Shaping a minibinder against a protein tyrosine phosphatase

The target is a protein tyrosine phosphatase, or possibly one domain of it, from the Cyanobacteriota/Melainabacteria group. Its site combines aromatic side chains on loops and helices with a mostly positive rim.

Target sequence: MAIPNFKTVNEWLYRGGQPDKDGFAQLKDLGVKTIVCLRRSTEIRSVQRKEAEAMGFEYISIPLSYFNFPSDAEVEKFFSIVNSPTRRPVFVHCKHGSDRTGMMIAFYRMTNDGWSVEEAYAEMESSGFHKMFVYHYKFAVFRYARRLALKQSNGSS

Starting binder, 67 residues: MTDLERLEKEFEELLEWIKKAPKEFIKILKNGKNGKDPIVKFAKNSFKNAIEGFLEFFADVLEAEKR

The predicted pose of the binder on its target:
């Protein structure tokens, strides 16, 4: 498929897997301004940034490892991009659009949309999360939810 | 759902995953798609990370109960 696992998150945010050439053209037609790539440089063609920029996209890399939890800095960088009106609409992707993308969108849902951890994780599962192989991403989402709840409790309780 | 109820649920789900995951990794090894060393490393990291994720969740619950 031109964009595997392609989904609309909201009015200014799309998600999916790695686009092929036709997939990048489809993103251009949708009016996407900014592409956020969560893949590591060793996973992608070396010319991908150059080709995306030649088509007029802003191309931003936030490479995530399958082996580690994402850092607070990586999550905050993603939020700063999505929350910048001049960069919208944004497309965020990894390889399949299900694991690294799904986890990052789960964080977004809880922080920006006020979703419960159950709602965010259910969307992650329904979007193809490979729980069998990256099970720790489940705990990353649950831990994020607890940390967010502690901030709210400390500020209001 | 209470933190204790969620901890118990997550522990039970982790146990079910531990029962199933070795068979899934062995299937990948037998298919021979890539060199076997990267698959073995991936499987070790997957198990390690799942257990560490649970332990971090458990530790967070304990810290909340301490308060």
């Amino acid at each position: 498929m031109a964009i595997p696992n392609f989904k609309t998150v909201n009015e200014w945010l799309y998600r999916g897997g790695q686009p092929d050439k036709d997939g990048f053209a489809q993103l251009k037609d949708l009016g996407v301004k900014t592409i956020v790539c969560l893949r590591r440089s060793t996973e992608i063609r070396s010319v991908q940034r150059k080709e995306a920029e030649a088509m007029g996209f802003e191309y931003i890399s936030i490479p995530l490892s399958y082996f580690n939890f994402p850092s607070d800095a990586e999550v905050e960088k993603f939020f700063s991009i999505v929350n910048s009106p001049t960069r919208r609409p944004v497309f965020v992707h990894c390889k399949h659009g299900s694991d690294r993308t799904g986890m990052m969108i789960a964080f977004y849902r809880m922080t920006n949309d006020g979703w419960s951890v159950e709602e965010a994780y259910a969307e992650m599962e329904s979007s193809g999360f490979h729980k069998m192989f990256v099970y720790h991403y489940k705990f990353a989402v649950f831990r994020y939810a607890r940390r967010l709840a502690l901030k709210q409790s400390n500020g209001s309780s | 759902m209470t933190d204790l109820e969620r901890l118990e649920k997550e522990f039970e789900e982790l146990l079910e995953w531990i029962k199933k995951a070795p068979k899934e990794f062995i299937k990948i090894l037998k298919n021979g798609k890539n060199g076997k060393d990267p698959i073995v490393k991936f499987a070790k990291n997957s198990f390690k990370n799942a257990i560490e994720g649970f332990l971090e969740f458990f530790a967070d619950v304990l810290e909340a109960e301490k308060r």

Two binder helices cover the site. Binder F25, I28 and F42 gather around target F133, while binder L14, W17 and A50 meet target Y135, and binder F54 and F57 cover target F139. Salt bridges join binder D3 to target R146, binder R6 to target E118, binder E10 and E13 to target K138, and binder E56 to target R143.

Every structure and every effect on binding here comes from computation, not experiment. All mutations are in the binder, each made on the best design so far.

1. Judge the R6M+F42Y design: does predicted binding drop? Yes, it drops. Binder R6 pairs with target E118, and binder F42 lies against target F67 and F133. Methionine cannot keep the salt bridge, and tyrosine adds a polar group among rings. Either could hurt, but the binder cannot be placed reliably enough to tell.

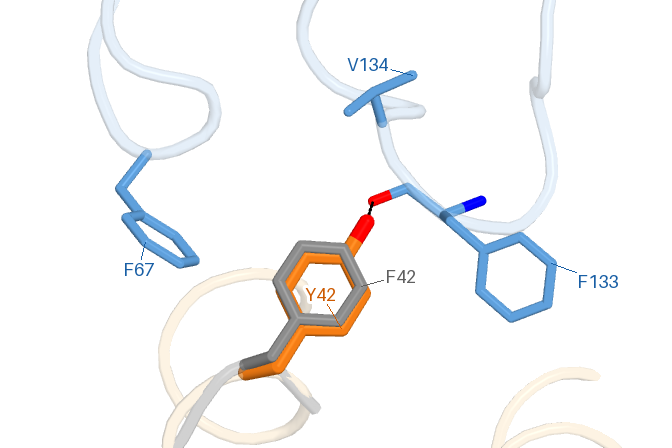
F42Y near target F67, F133 and V134, with the old side chain gray, the new one orange and target residues blue. Dashes in these pictures mark polar contacts in a single prediction; only those that persist from model to model count as bonds in the text.

2. Assuming R6I+F57M were built, would it beat the starting design? Probably not; it is predicted to fall short. Binder I6 gives up target E118 and F142, while binder M57 keeps target F139 but leaves target R146. Gains elsewhere, including a salt bridge from binder D60 to target R147, apparently do not compensate.

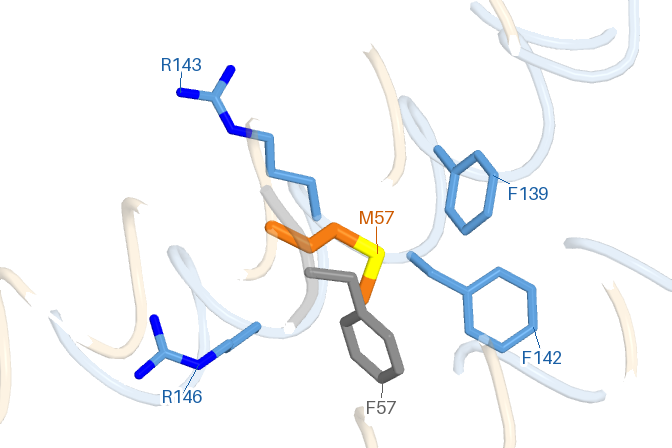
F57M with target F139, F142, R143 and R146.

3. Is modelled binding diminished by N49W+D60M? Yes, diminished. Binder N49 hydrogen-bonds to the backbone of target F67, and binder D60 sits against target R146. Tryptophan may be too bulky, or the lost negative charge may matter, but no dependable structure emerges to show which.

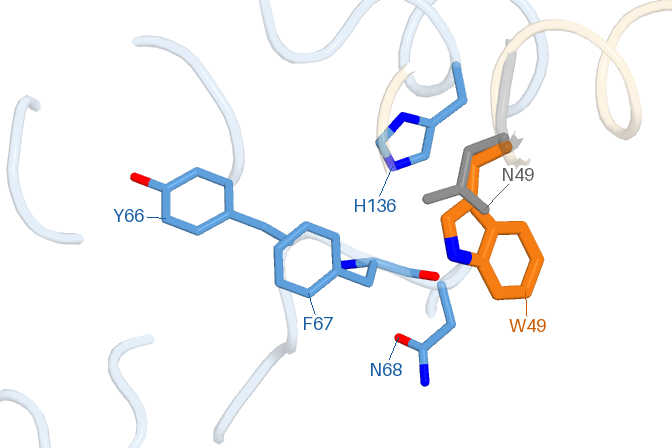
N49W with target Y66, F67, N68 and H136.

4. Say we engineer in F57Y+D60R. Gain, loss, or no real change? A predicted loss. Binder Y57 keeps target F139 and trades target R146 for F142. Binder R60 lies against target R146 and R147, where repulsion between like charges is a plausible cost.

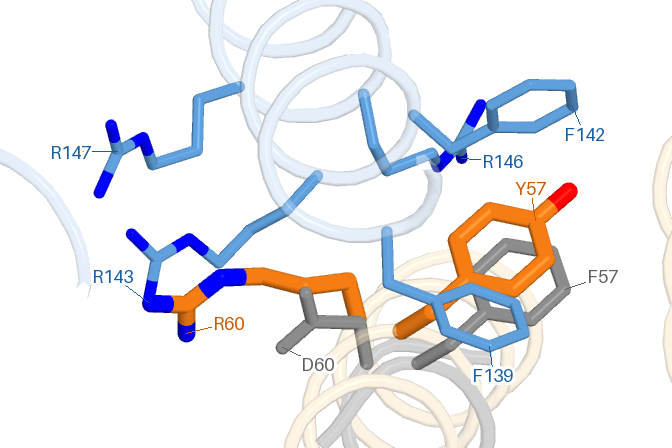
F57Y+D60R with target F139, F142, R146 and R147.

5. What does R6I+I28Q do to the interaction? It is predicted to loosen it. The mutations remove the charge that pairs with target E118 and put a polar amide where binder I28 touches target F133. Both look unfavorable, though the new contacts are uncertain.

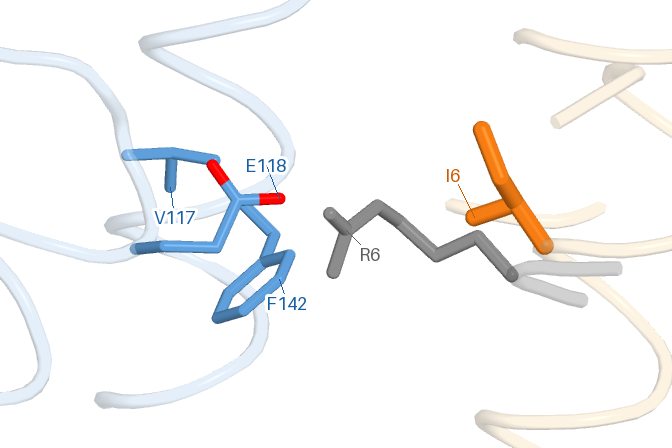
R6I with target V117, E118 and F142.

6. Could E10M+D60L weaken the interaction? Yes, it is expected to. Two binder acids, facing target K138 and R146 respectively, become hydrophobic. Less attraction to the positive rim may be responsible, but there is no trustworthy arrangement to inspect.

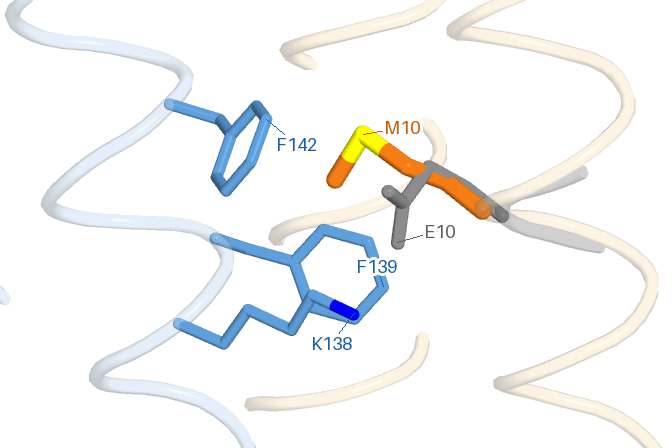
E10M with target K138, F139 and F142.

7. Judge I28M+N49A: does computed binding drop? No, it climbs, and both mutations carry forward. Binder M28 still touches target F133. Binder A49 gives up a hydrogen bond to the target backbone yet stays against target F67 and H136. Farther along, binder F57, D60 and V61 gain contacts with target F142, R147 and R146 respectively. The smaller alanine may let the helix settle better, though neither mutation is tested alone.

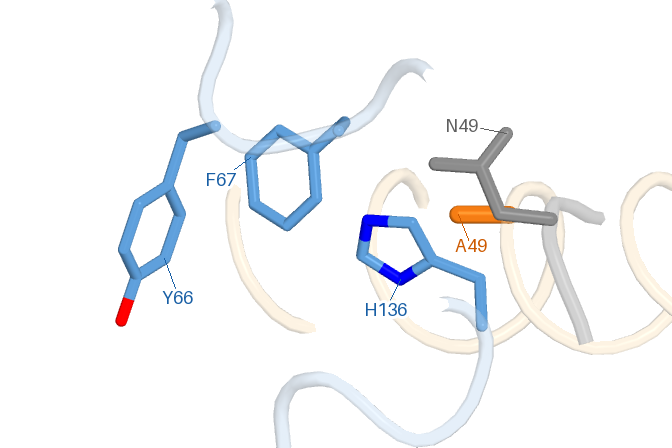
N49A with target Y66, F67 and H136.

8. Would F25I+A50H, if built, beat the best design so far? Probably not; it is predicted to fall far short. Binder F25 rests on target F133, and binder A50 on target Y135. With no reliable placement of the new design, lost ring packing and crowding by histidine remain conjectures.

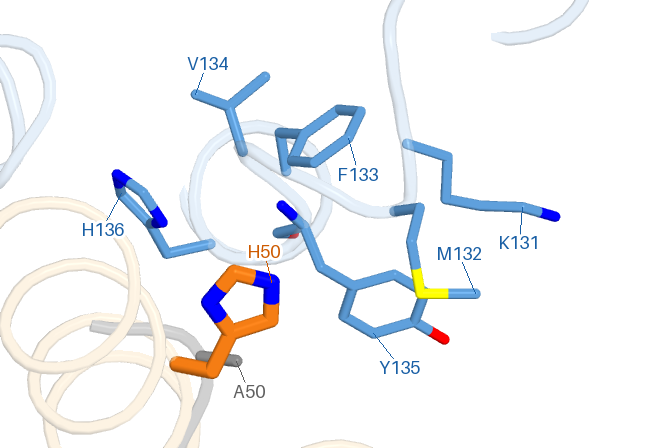
A50H with target F133, Y135 and H136.

9. Is predicted binding diminished by E10T+E56Q? No, it is about the same, and the mutations are not kept. Binder T10 loses the salt bridge to target K138 but still touches target F142. Binder Q56 stays on target F69 and replaces its salt bridge to target R143 with a hydrogen bond. Neutral polar residues seem tolerable here.

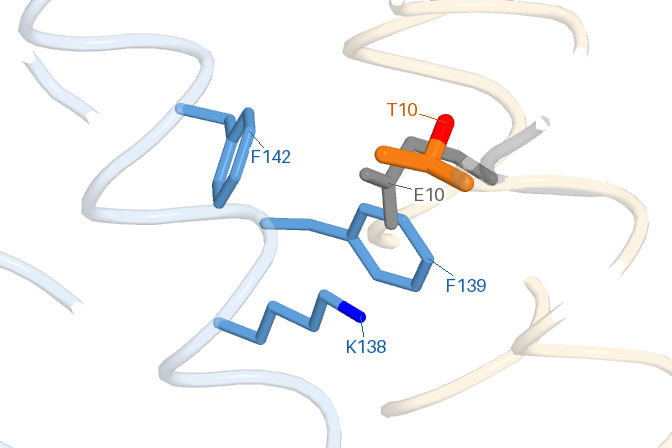
E10T with target K138, F139 and F142.

10. Say we introduce E10Q+G53T. Gain, loss, or no real change? A large predicted loss. Binder Q10 keeps target F142 and loses target K138, just as threonine does in design 9. That points toward binder position 53, where glycine only grazes the surface but threonine presses on target F69, H136 and F139. Binder A49 loses target F67 and binder F57 loses target F139, suggesting that the added bulk props the helix away.

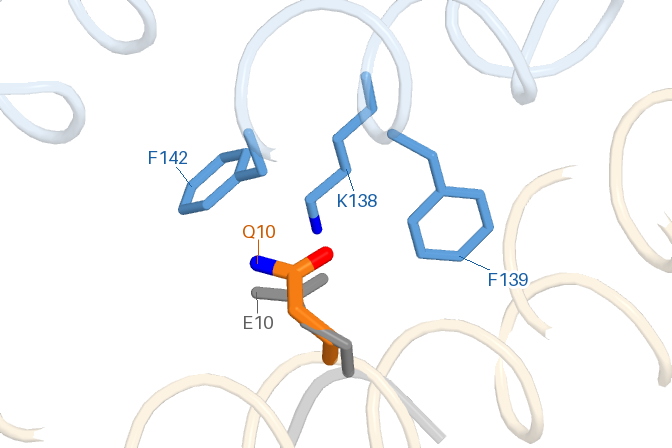
E10Q with target K138, F139 and F142.

11. What does E13P do to the interaction? It loosens it, by prediction. The salt bridge to target K138 disappears, and binder P13 hardly reaches target Y135 or K138. Proline also lacks the backbone hydrogen-bond donor a helix needs, so distortion may contribute.

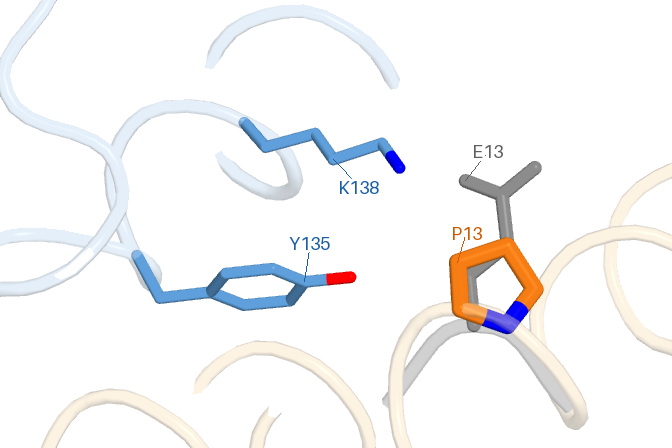
E13P with target Y135 and K138.

12. Could F42Y alone weaken the interaction? Yes, that is the prediction. Binder Y42 keeps target F67 and F133 and adds a hydrogen bond to the latter's backbone, while binder V61 slips off target R146. Stripping water from the hydroxyl may cost more than the new bond returns.

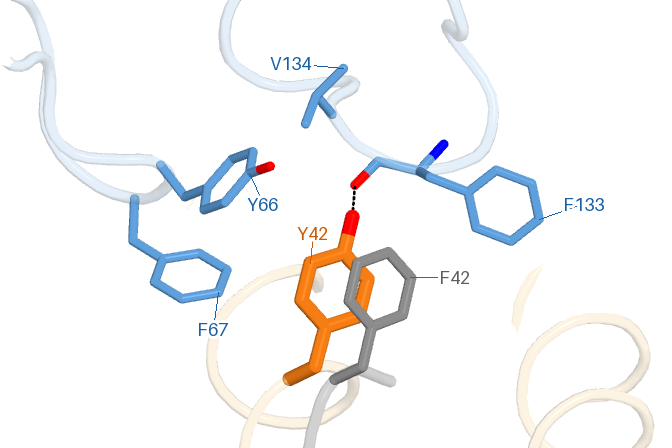
F42Y with target Y66, F67, F133 and V134.

13. Judge K48R+F57Y: does modelled binding drop? No, it climbs, and both mutations are kept. Binder R48 just brushes target F67, where lysine makes no lasting contact. Binder Y57 retains target F139, F142 and R146 and adds target R143. A ring with a polar tip plausibly suits this border between aromatic and charged residues, though its effect is not isolated. If so, D60R may explain the loss in design 4.

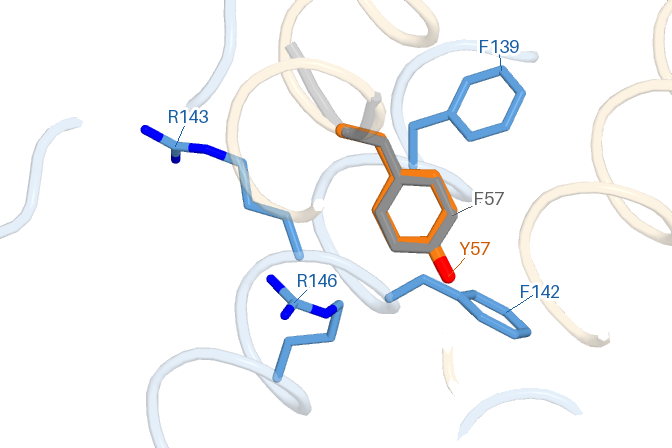
F57Y with target F139, F142, R143 and R146.

14. Assuming N45S were built, would it beat the best design so far? Probably not; they are predicted to be even, so asparagine stays. Both side chains touch target F67, suggesting that this contact does not need the amide.

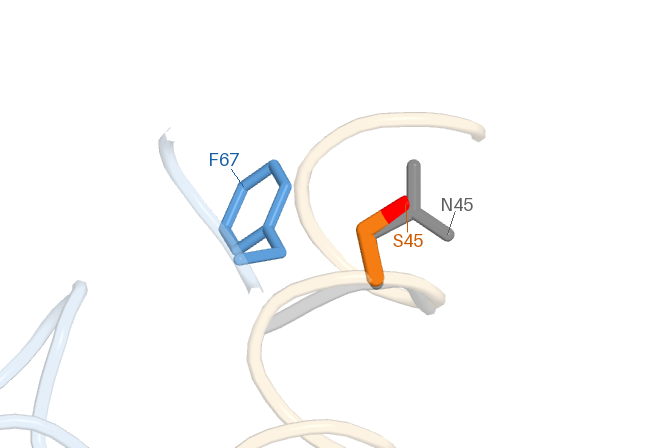
N45S with target F67.

15. Is computed binding diminished by F25L+A49Q? Yes, greatly. Binder L25 still meets target F133, and binder Q49 still meets target F67 and H136, so local contacts do not explain the fall. Elsewhere, binder L14 leaves target F139, and binder D60 loses contacts with target R146 and R147. The missing ring or the longer glutamine may shift how the helices sit.

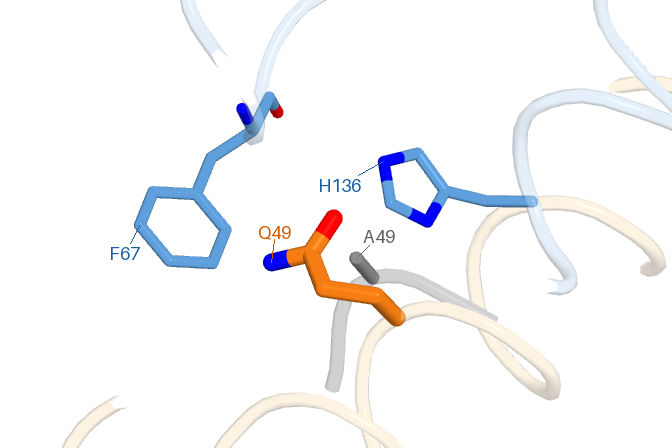
A49Q with target F67 and H136.

16. Say we make R6K+V61A. Gain, loss, or no real change? A predicted loss. Binder K6 preserves the salt bridge to target E118 but no longer lies against target F142, and binder A61 scarcely reaches target R146, which valine touches. Since charge is unchanged, reduced packing is the likelier cause.

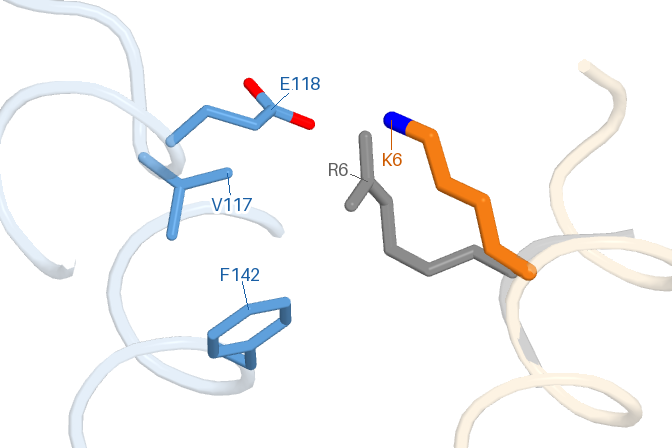
R6K with target V117, E118 and F142.

17. What does E10Q alone do to the interaction? It is predicted to tighten it, and it carries forward. Binder Q10 stays on target F142 and exchanges its salt bridge to target K138 for a hydrogen bond. Binder D3, R6 and R67 gain packing against target R146, V117 and L150 respectively, while binder Y57 and D60 lose contacts with target R146. The benefit may lie in this wider adjustment, and it further implicates G53T in design 10.

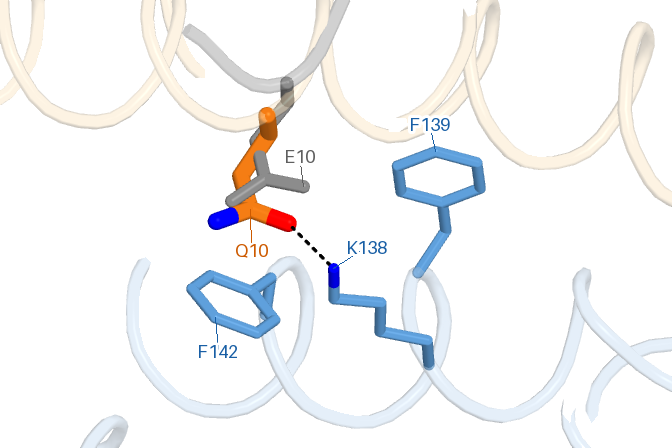
E10Q with target K138, F139 and F142.

18. Could E13L weaken the interaction? Unlikely; predicted binding stays similar, and glutamate is retained. Binder L13 loses the salt bridge and only skims target Y135 and K138. That bridge thus appears dispensable, so the loss in design 11 more likely reflects proline's effect on the helix.

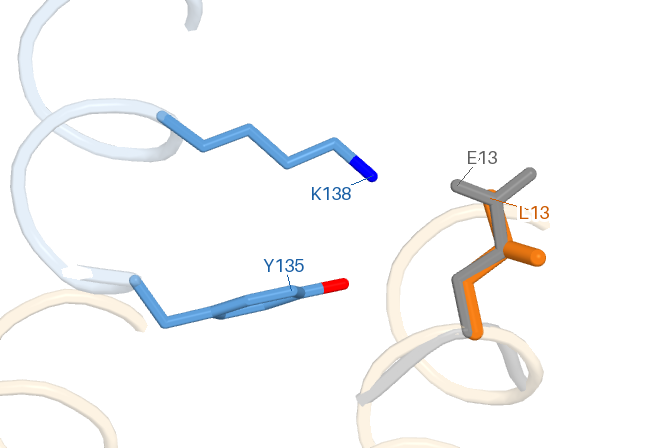
E13L with target Y135 and K138.

The best design overall is design 17, which carries E10Q+I28M+K48R+N49A+F57Y. It is predicted to bind far better than the start, with a confidently modelled interface.

Final sequence: MTDLERLEKQFEELLEWIKKAPKEFIKMLKNGKNGKDPIVKFAKNSFRAAIEGFLEYFADVLEAEKR

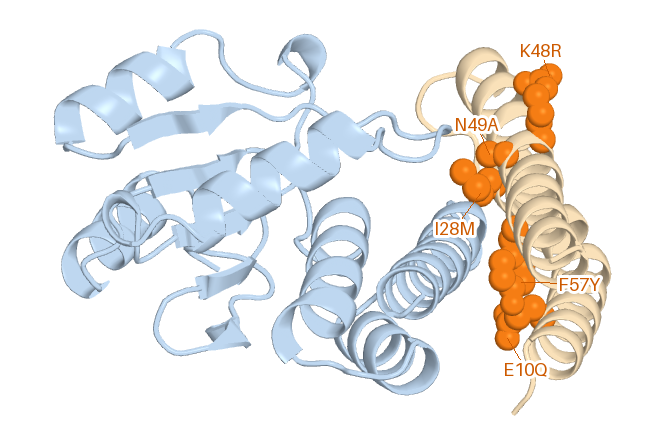
The final complex, with the target pale blue, the binder pale orange and side chains that differ from the start as orange spheres.

The predictions favor a close hydrophobic fit over the target's rings. Binder F25, M28 and F42 surround target F133, binder L14 and W17 cover target Y135, and binder F54 and Y57 cover target F139. Where the second helix runs close to the target, they favor small residues: binder A49, A50 and G53. Every design that enlarges one of these fares worse, although each also carries a second mutation.

At the rim, they favor side chains that combine polar contacts with packing: binder R6 at target E118 and F142, binder Q10 at target K138 and F142, and binder D3, E56 and D60 among the target's arginines. Binder positions 13 and 45 allow some freedom. The changes to avoid in the binder are proline at 13, a hydroxyl on the ring at 42 and, on the weaker evidence of paired mutations, losing the arginine at 6, the ring at 25 or the acid at 60.